User: The target is bacterial 3-hydroxyacyl-[acyl-carrier-protein] dehydratase FabZ.

Target sequence: MTVETAVLQSADIMKILETLPHRYPFLMVDRIVEIDGDRSAIGIKNVTANEPHFLGHFPNAPVMPGVLIIEGMAQTAGAICCMSMGGGVPQLVYFMTIDNAKFRKPVLPGDRLEYHVTKVKQRGNIWRFDCVAKVDEAKVAEATVSAMLVPREPS

Starting binder: GHYYYFYYYEYYYYDDDGEKVIVDIVLFIWEDDKGYLYSLLSIYYLKKNDDGDYDIKVDKKYERLN

This is the structural model for those sequences.
Amino acid sequence: MTVETAVLQSADIMKILETLPHRYPFLMVDRIVEIDGDRSAIGIKNVTANEPHFLGHFPNAPVMPGVLIIEGMAQTAGAICCMSMGGGVPQLVYFMTIDNAKFRKPVLPGDRLEYHVTKVKQRGNIWRFDCVAKVDEAKVAEATVSAMLVPREPS
Amino acid sequence: GHYYYFYYYEYYYYDDDGEKVIVDIVLFIWEDDKGYLYSLLSIYYLKKNDDGDYDIKVDKKYERLN
Repeated sequence: MTVETAVLQSADIMKILETLPHRYPFLMVDRIVEIDGDRSAIGIKNVTANEPHFLGHFPNAPVMPGVLIIEGMAQTAGAICCMSMGGGVPQLVYFMTIDNAKFRKPVLPGDRLEYHVTKVKQRGNIWRFDCVAKVDEAKVAEATVSAMLVPREPS
Repeated sequence: GHYYYFYYYEYYYYDDDGEKVIVDIVLFIWEDDKGYLYSLLSIYYLKKNDDGDYDIKVDKKYERLN
């Protein structure tokens, strides 16, 4: 009898661009690893000094806005949901709710930001994920998000 | 070429119950490969709950500009 070891999927930037319509400067995830279907994954963003949100947030003290960390967590969750449905037309993540958000440590240029997302509930194209953002194994932010996928082209 | 615009603004107010509400306004405008311009305006309303966490309400408006 052979024991099969499950290998979790990964998505590089090209797969992400095929899956999501998000582009610079709104795309907040560079790679997704440890993809377990549509149940969980780890998104990765390399935070850099030349991102446009640092121009105004804040002069002389660049800090990634907390709401953009949450966007990255939602984009990671949305990407794995979209990939599990077989791809097709790329879809934007449309937030319904963001609950119990915590911003524990600033995220700075130079950080390798990890978006740990785990599905709690789904109804059709509306999903709910528990999300934790980490840098160097330390929690920097958390939130529970409910969102839906919507077409890139508005009505 | 690839054109984009990003705008970020944060302010706060106090609601009718005296609770602080932080408002984050995020506007992204970008161009796709066909030259169409899109905008995504997101307005986040952050309010600290009884546990000290934030509950966040989000309004988004996504449209093609041309």

All structures and binding effects here are computed, not measured.

What happens with Y to I at binder position 44 and N to T at 49?

Advisor: Binder Y44 rests on target V67 and I98, while N49 grazes target N100. Predicted binding is far weaker, and the starting design stays. No reliable pose emerges, so the lost aromatic ring is only a possible cause.

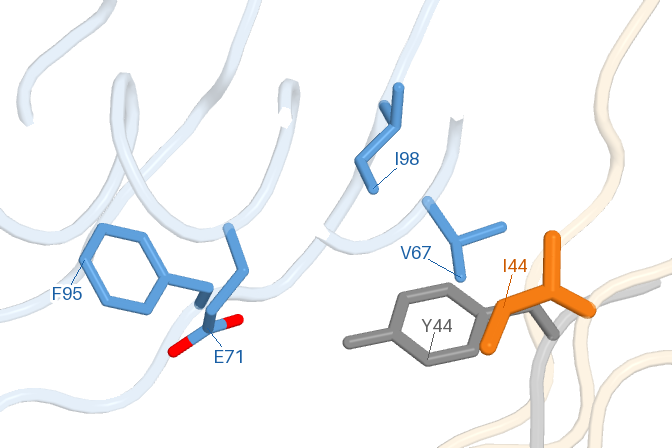
Y to I at 44 near target V67, E71, F95 and I98, with the old side chain gray, the new orange and target residues blue. Dashes in these pictures mark polar contacts in a single prediction; a bond that most other predictions lack is treated as absent in the text.

User: What about F to W at position 28 and Y to W at 44?

Advisor: Binder F28 touches target P25, F26, M28 and L68, and Y44 meets target V67 and I98. This variant far outperforms the start in silico and becomes the best design so far. W28 lies against target H22, R23 and F26, while W44 adds target I70 and F95. The larger rings may fill these surfaces better, though neither mutation is isolated.

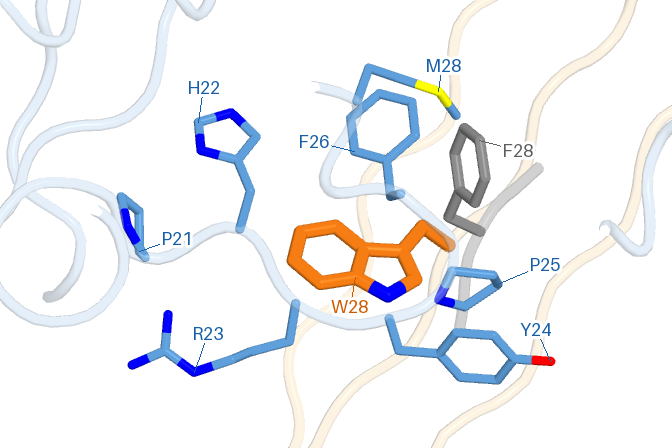
F to W at 28, near target H22, R23, P25 and F26.

User: And E to L at position 10 with I to R at 56?

Advisor: Binder E10 hydrogen-bonds to target H57, and I56 sits against target I98 and A101. Computed binding drops sharply, leaving no dependable pose. Putting a charge on a nonpolar patch and removing a hydrogen bond could both contribute.

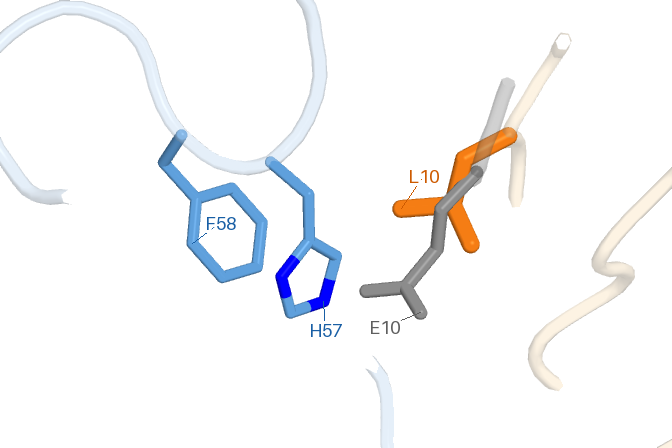
E to L at 10, overlaid on the earlier pose beside target H57 and F58.

User: How about D to N at position 32 and D to W at 53?

Advisor: Binder D32 has no steady contact, while D53 forms a salt bridge with target K102. The variant scores far below the best design so far. W53 touches target N100 and K102 without the bridge, and contacts with target F26, H53 and H57 thin out, which may explain the decline.

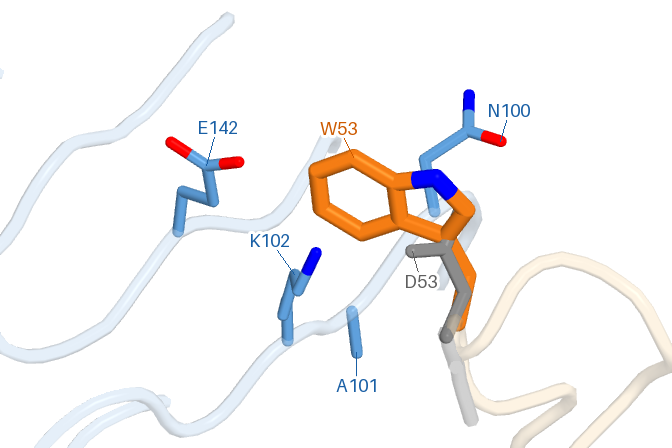
D to W at 53, near target N100 and K102.

User: What of V to W at position 26 and D to H at 53?

Advisor: Binder V26 nestles against target F26 and L68, and D53 pairs with target K102. These mutations are expected to hurt badly. W26 now meets target H53 and L68, while the new histidine trades the salt bridge for a hydrogen bond to target E142. Tryptophan may be too bulky here.

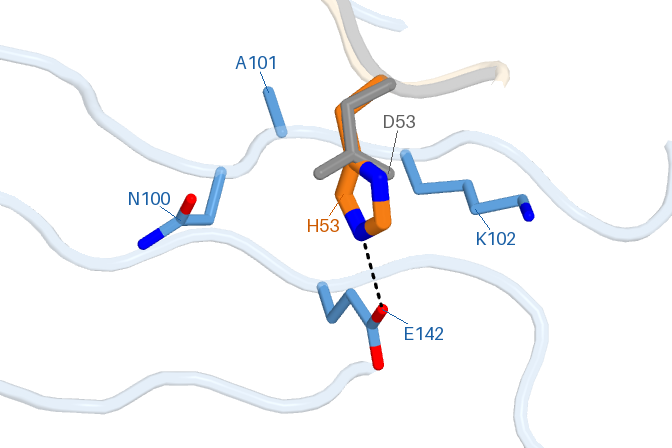
D to H at 53, near target N100, K102 and E142.

User: Suppose W goes to I at position 28 and Y to H at 38?

Advisor: Binder W28 covers target H22, R23 and F26, and Y38 touches target P154. Predicted binding is much weaker. I28 reaches only target F26 and H38 has no steady partner, suggesting that the smaller side chains cover too little.

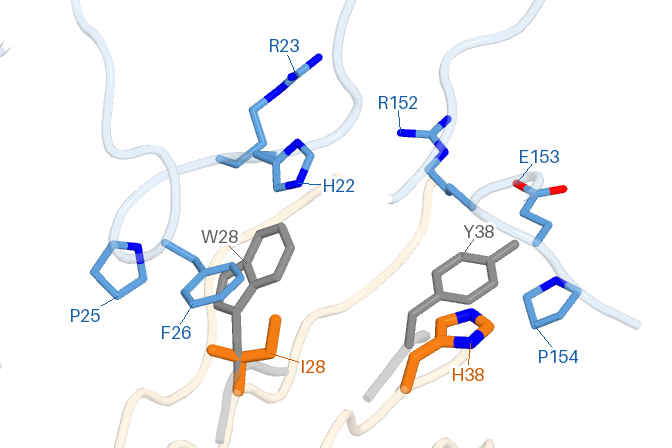
W to I at 28 and Y to H at 38, with target H22, R23, F26 and P154.

User: And V to K at position 26 with D to Y at 53?

Advisor: Binder V26 contacts target F26 and L68, and D53 bridges to target K102. This variant greatly underperforms in silico. K26 gains a salt bridge to target E71 and Y53 a hydrogen bond to target E142, but binder positions 26 and 40 both leave target F26. The polar gains apparently cannot offset the lost packing.

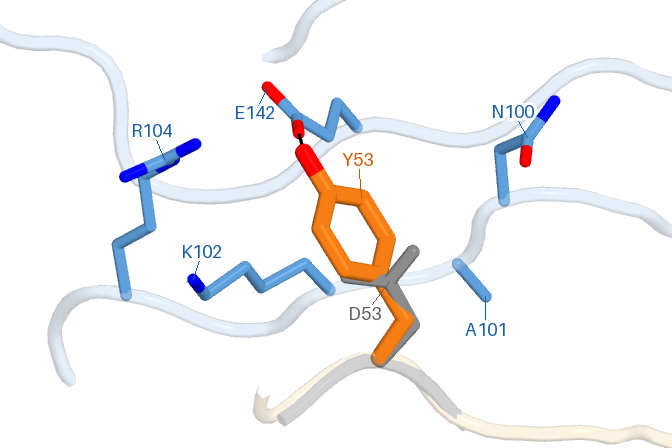
D to Y at 53, near target N100, K102 and E142.

User: What about H to Y at position 2 and K to Q at 60?

Advisor: Binder H2 has no lasting contact, while K60 lies along target Y94 and F95 and hydrogen-bonds to target V93 and Y94. Computed binding goes up, and both mutations carry forward. Q60 bonds to the target backbone at F95 instead of V93, and Y2 has no steady partner. Glutamine may suit this strand better, but its share is uncertain.

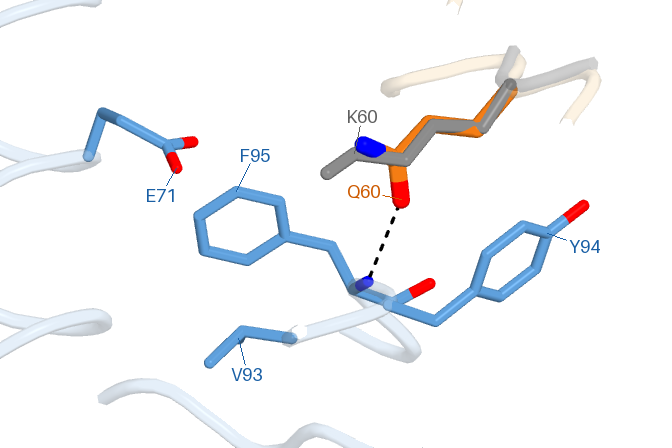
K to Q at 60, beside target V93, Y94 and F95.

User: How do F to I at position 6 and Y to F at 8 fare?

Advisor: Binder F6 touches target P25, P52 and H53, and Y8 touches target H53, H57 and P65. The pair scores far below the best design so far. I6 loses target H53, whereas F8 keeps its partners and adds target V67, so the missing ring at 6 seems the likelier cause.

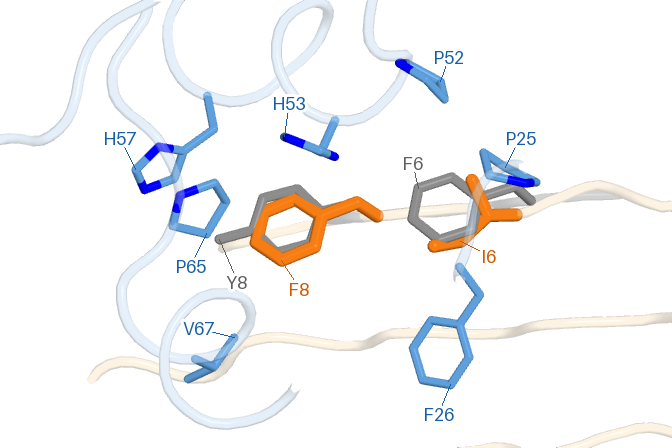
F to I at 6 and Y to F at 8, near target P25, P52, H53 and H57.

User: And D to N at position 24 with E to R at 31?

Advisor: Binder D24 leans on target V67, and E31 has no steady contact. Predicted binding is stronger, making this the best design so far. N24 keeps the same partner and R31 gains none, but binder Y2 now engages target R23 and Y24, and V26 regains target L68. A neutral amide may be easier to bury beside valine, though either mutation could be responsible.

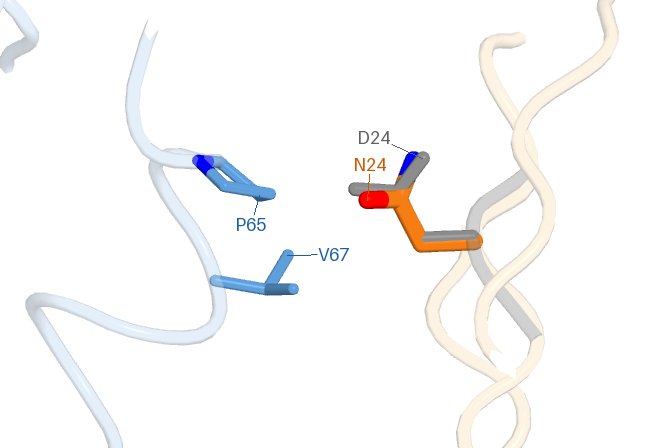
D to N at 24, beside target P65 and V67.

User: What of L to Y at position 46 and R to H at 64?

Advisor: Binder L46 sits against target V67 and F103, and R64 forms a salt bridge with target E153. Computed binding falls steeply. Y46 adds a hydrogen bond to the target backbone at V67, while H64 swaps the bridge for contact with target P154. Several other contacts vanish, so tyrosine may crowd a leucine-sized site.

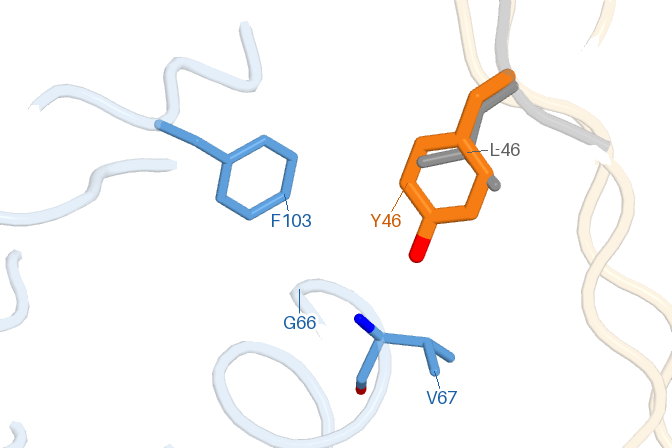
L to Y at 46, near target V67 and F103.

User: How about E to Q at position 10 and R to T at 64?

Advisor: Binder E10 hydrogen-bonds to target H57, and R64 pairs with target E153. Predicted binding is about the same, and neither mutation is kept. Q10 preserves the hydrogen bond while T64 only brushes target E153, suggesting that neither charge is essential.

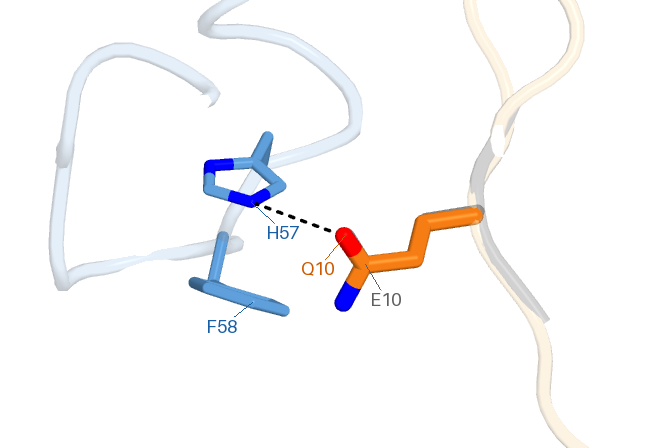
E to Q at 10, beside target H57 and F58.

User: And Y to L at position 8 with E to V at 63?

Advisor: Binder Y8 rests on target H53, H57 and P65, while E63 skims target P154. The variant underperforms in silico. L8 keeps those partners and adds target L68, which binder V26 loses, and V63 has no steady contact. These contacts do not clearly explain the result.

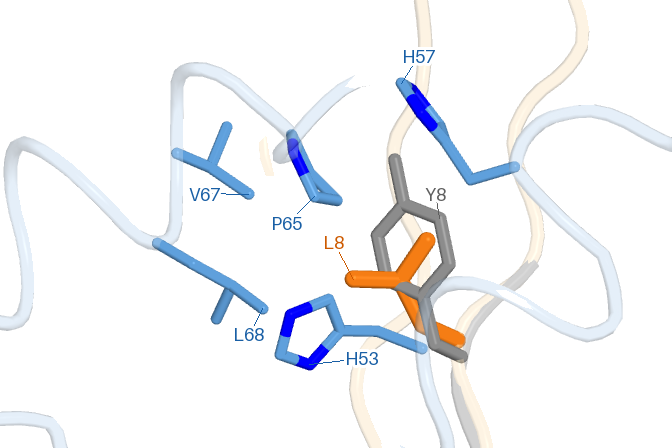
Y to L at 8, near target H53, H57, P65 and L68.

User: Suppose F goes to M at position 6 and Q to I at 60?

Advisor: Binder F6 meets target P25, P52 and H53, and Q60 hydrogen-bonds to target Y94 and F95. The pair is expected to hurt greatly. M6 touches more residues, but I60 loses both hydrogen bonds. That loss, or the absent ring at 6, may outweigh the added packing.

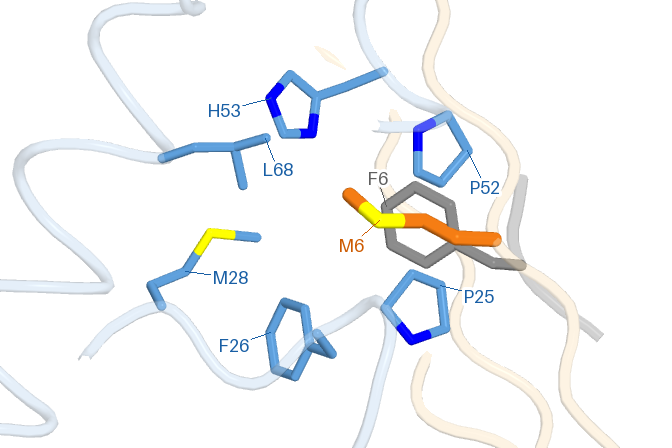
F to M at 6, among target P25, F26, M28, P52 and H53.

User: What about Y to F at position 8 and W to Y at 44?

Advisor: Binder Y8 contacts target H53, H57 and P65, and W44 spans target V67, I70, F95 and I98. Computed binding is essentially level, so the best design so far stands. F8 keeps its partners, suggesting the hydroxyl is dispensable. Y44 loses target I70 and F95, but binder V58 picks up target F95 and I98, perhaps compensating.

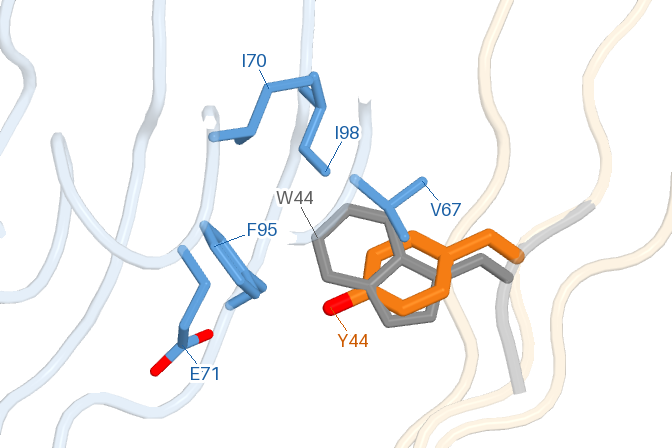
W to Y at 44, near target V67, I70, F95 and I98.

User: And D to M at position 53 with Q to Y at 60?

Advisor: Binder D53 touches target N100 and bridges to K102, while Q60 bonds to target Y94 and F95. Predicted binding is weaker. The bridge and the Y94 bond disappear, as does binder Y2's hold on target R23 and Y24. These losses may add up.

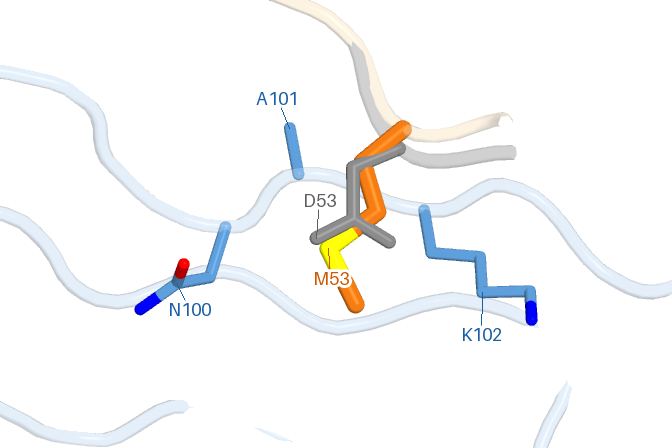
D to M at 53, beside target N100, A101 and K102.

User: How do Y to F at position 8 and Y to Q at 38 fare?

Advisor: Binder Y8 lies on target H53, H57 and P65, and Y38 on target P154. The variant scores below the best design so far. F8 adds target V67 and L68, while Q38 has no steady contact. Since F8 is tolerated in another pairing, losing the ring at 38 is the likelier cost.

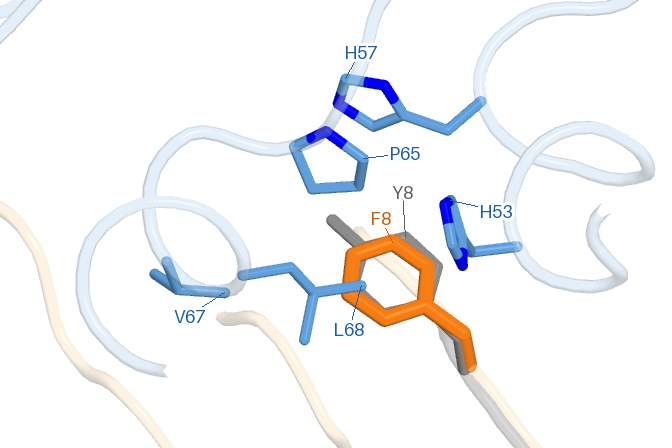
Y to F at 8, near target H53, H57, P65, V67 and L68.

User: What of W to Y at position 44 and D to H at 53?

Advisor: Binder W44 covers target V67, I70, F95 and I98, and D53 pairs with target K102. The variant roughly ties in silico and is not adopted. Y44 retains target V67 and I98, while the histidine rests on target N100, A101 and K102. The salt bridge thus seems dispensable, pointing to position 26 in the earlier variant with this histidine.

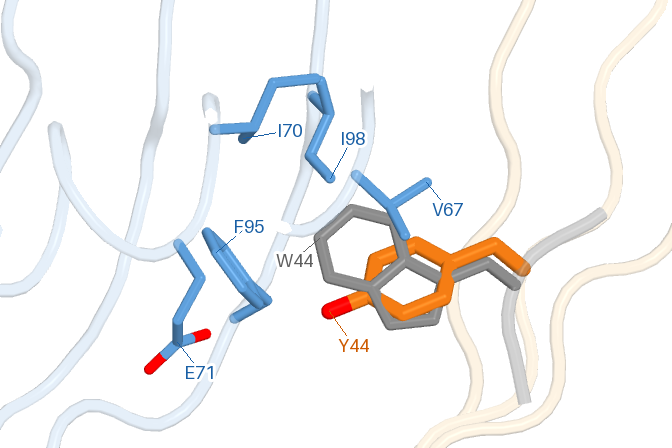
W to Y at 44, with target V67, I70, F95 and I98.

User: Which design is best overall, and what does this target want?

Advisor: The best carries Y2, N24, W28, R31, W44 and Q60, and its predicted binding is far stronger than the start's.

Final binder: GYYYYFYYYEYYYYDDDGEKVIVNIVLWIWRDDKGYLYSLLSIWYLKKNDDGDYDIKVDQKYERLN

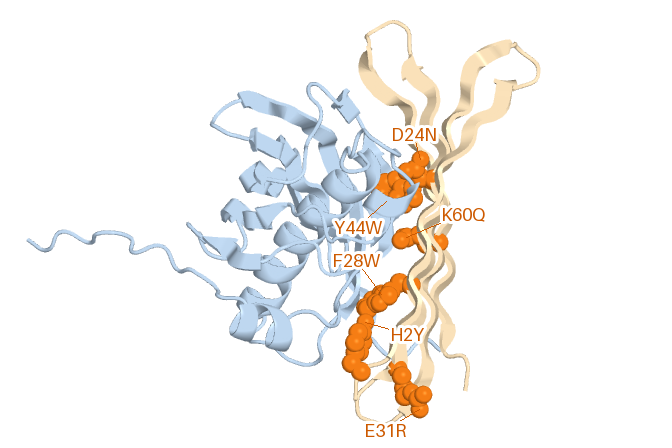
The final complex, with the target pale blue, the binder pale orange and side chains that differ from the start as orange spheres.

The predictions favor a broad aromatic face: binder W28 on target H22, R23 and F26, F6 on target P25, P52 and H53, and Y38 on target P154. Tyrosine or phenylalanine appears to suit binder position 8, and tryptophan or tyrosine position 44. Compact nonpolar side chains are favored at 26, 46 and 56. Polar ones fit at 10 and 60, hydrogen-bonding to target H57 and the F95 backbone, with neutral asparagine at 24.

Because the mutations come in pairs, these preferences remain inferences. The predictions argue against removing the rings at 6, 8, 28, 38 and 44, adding bulk at 26 or 46, placing charge at 26 or 56, and putting a hydrophobic side chain at 60.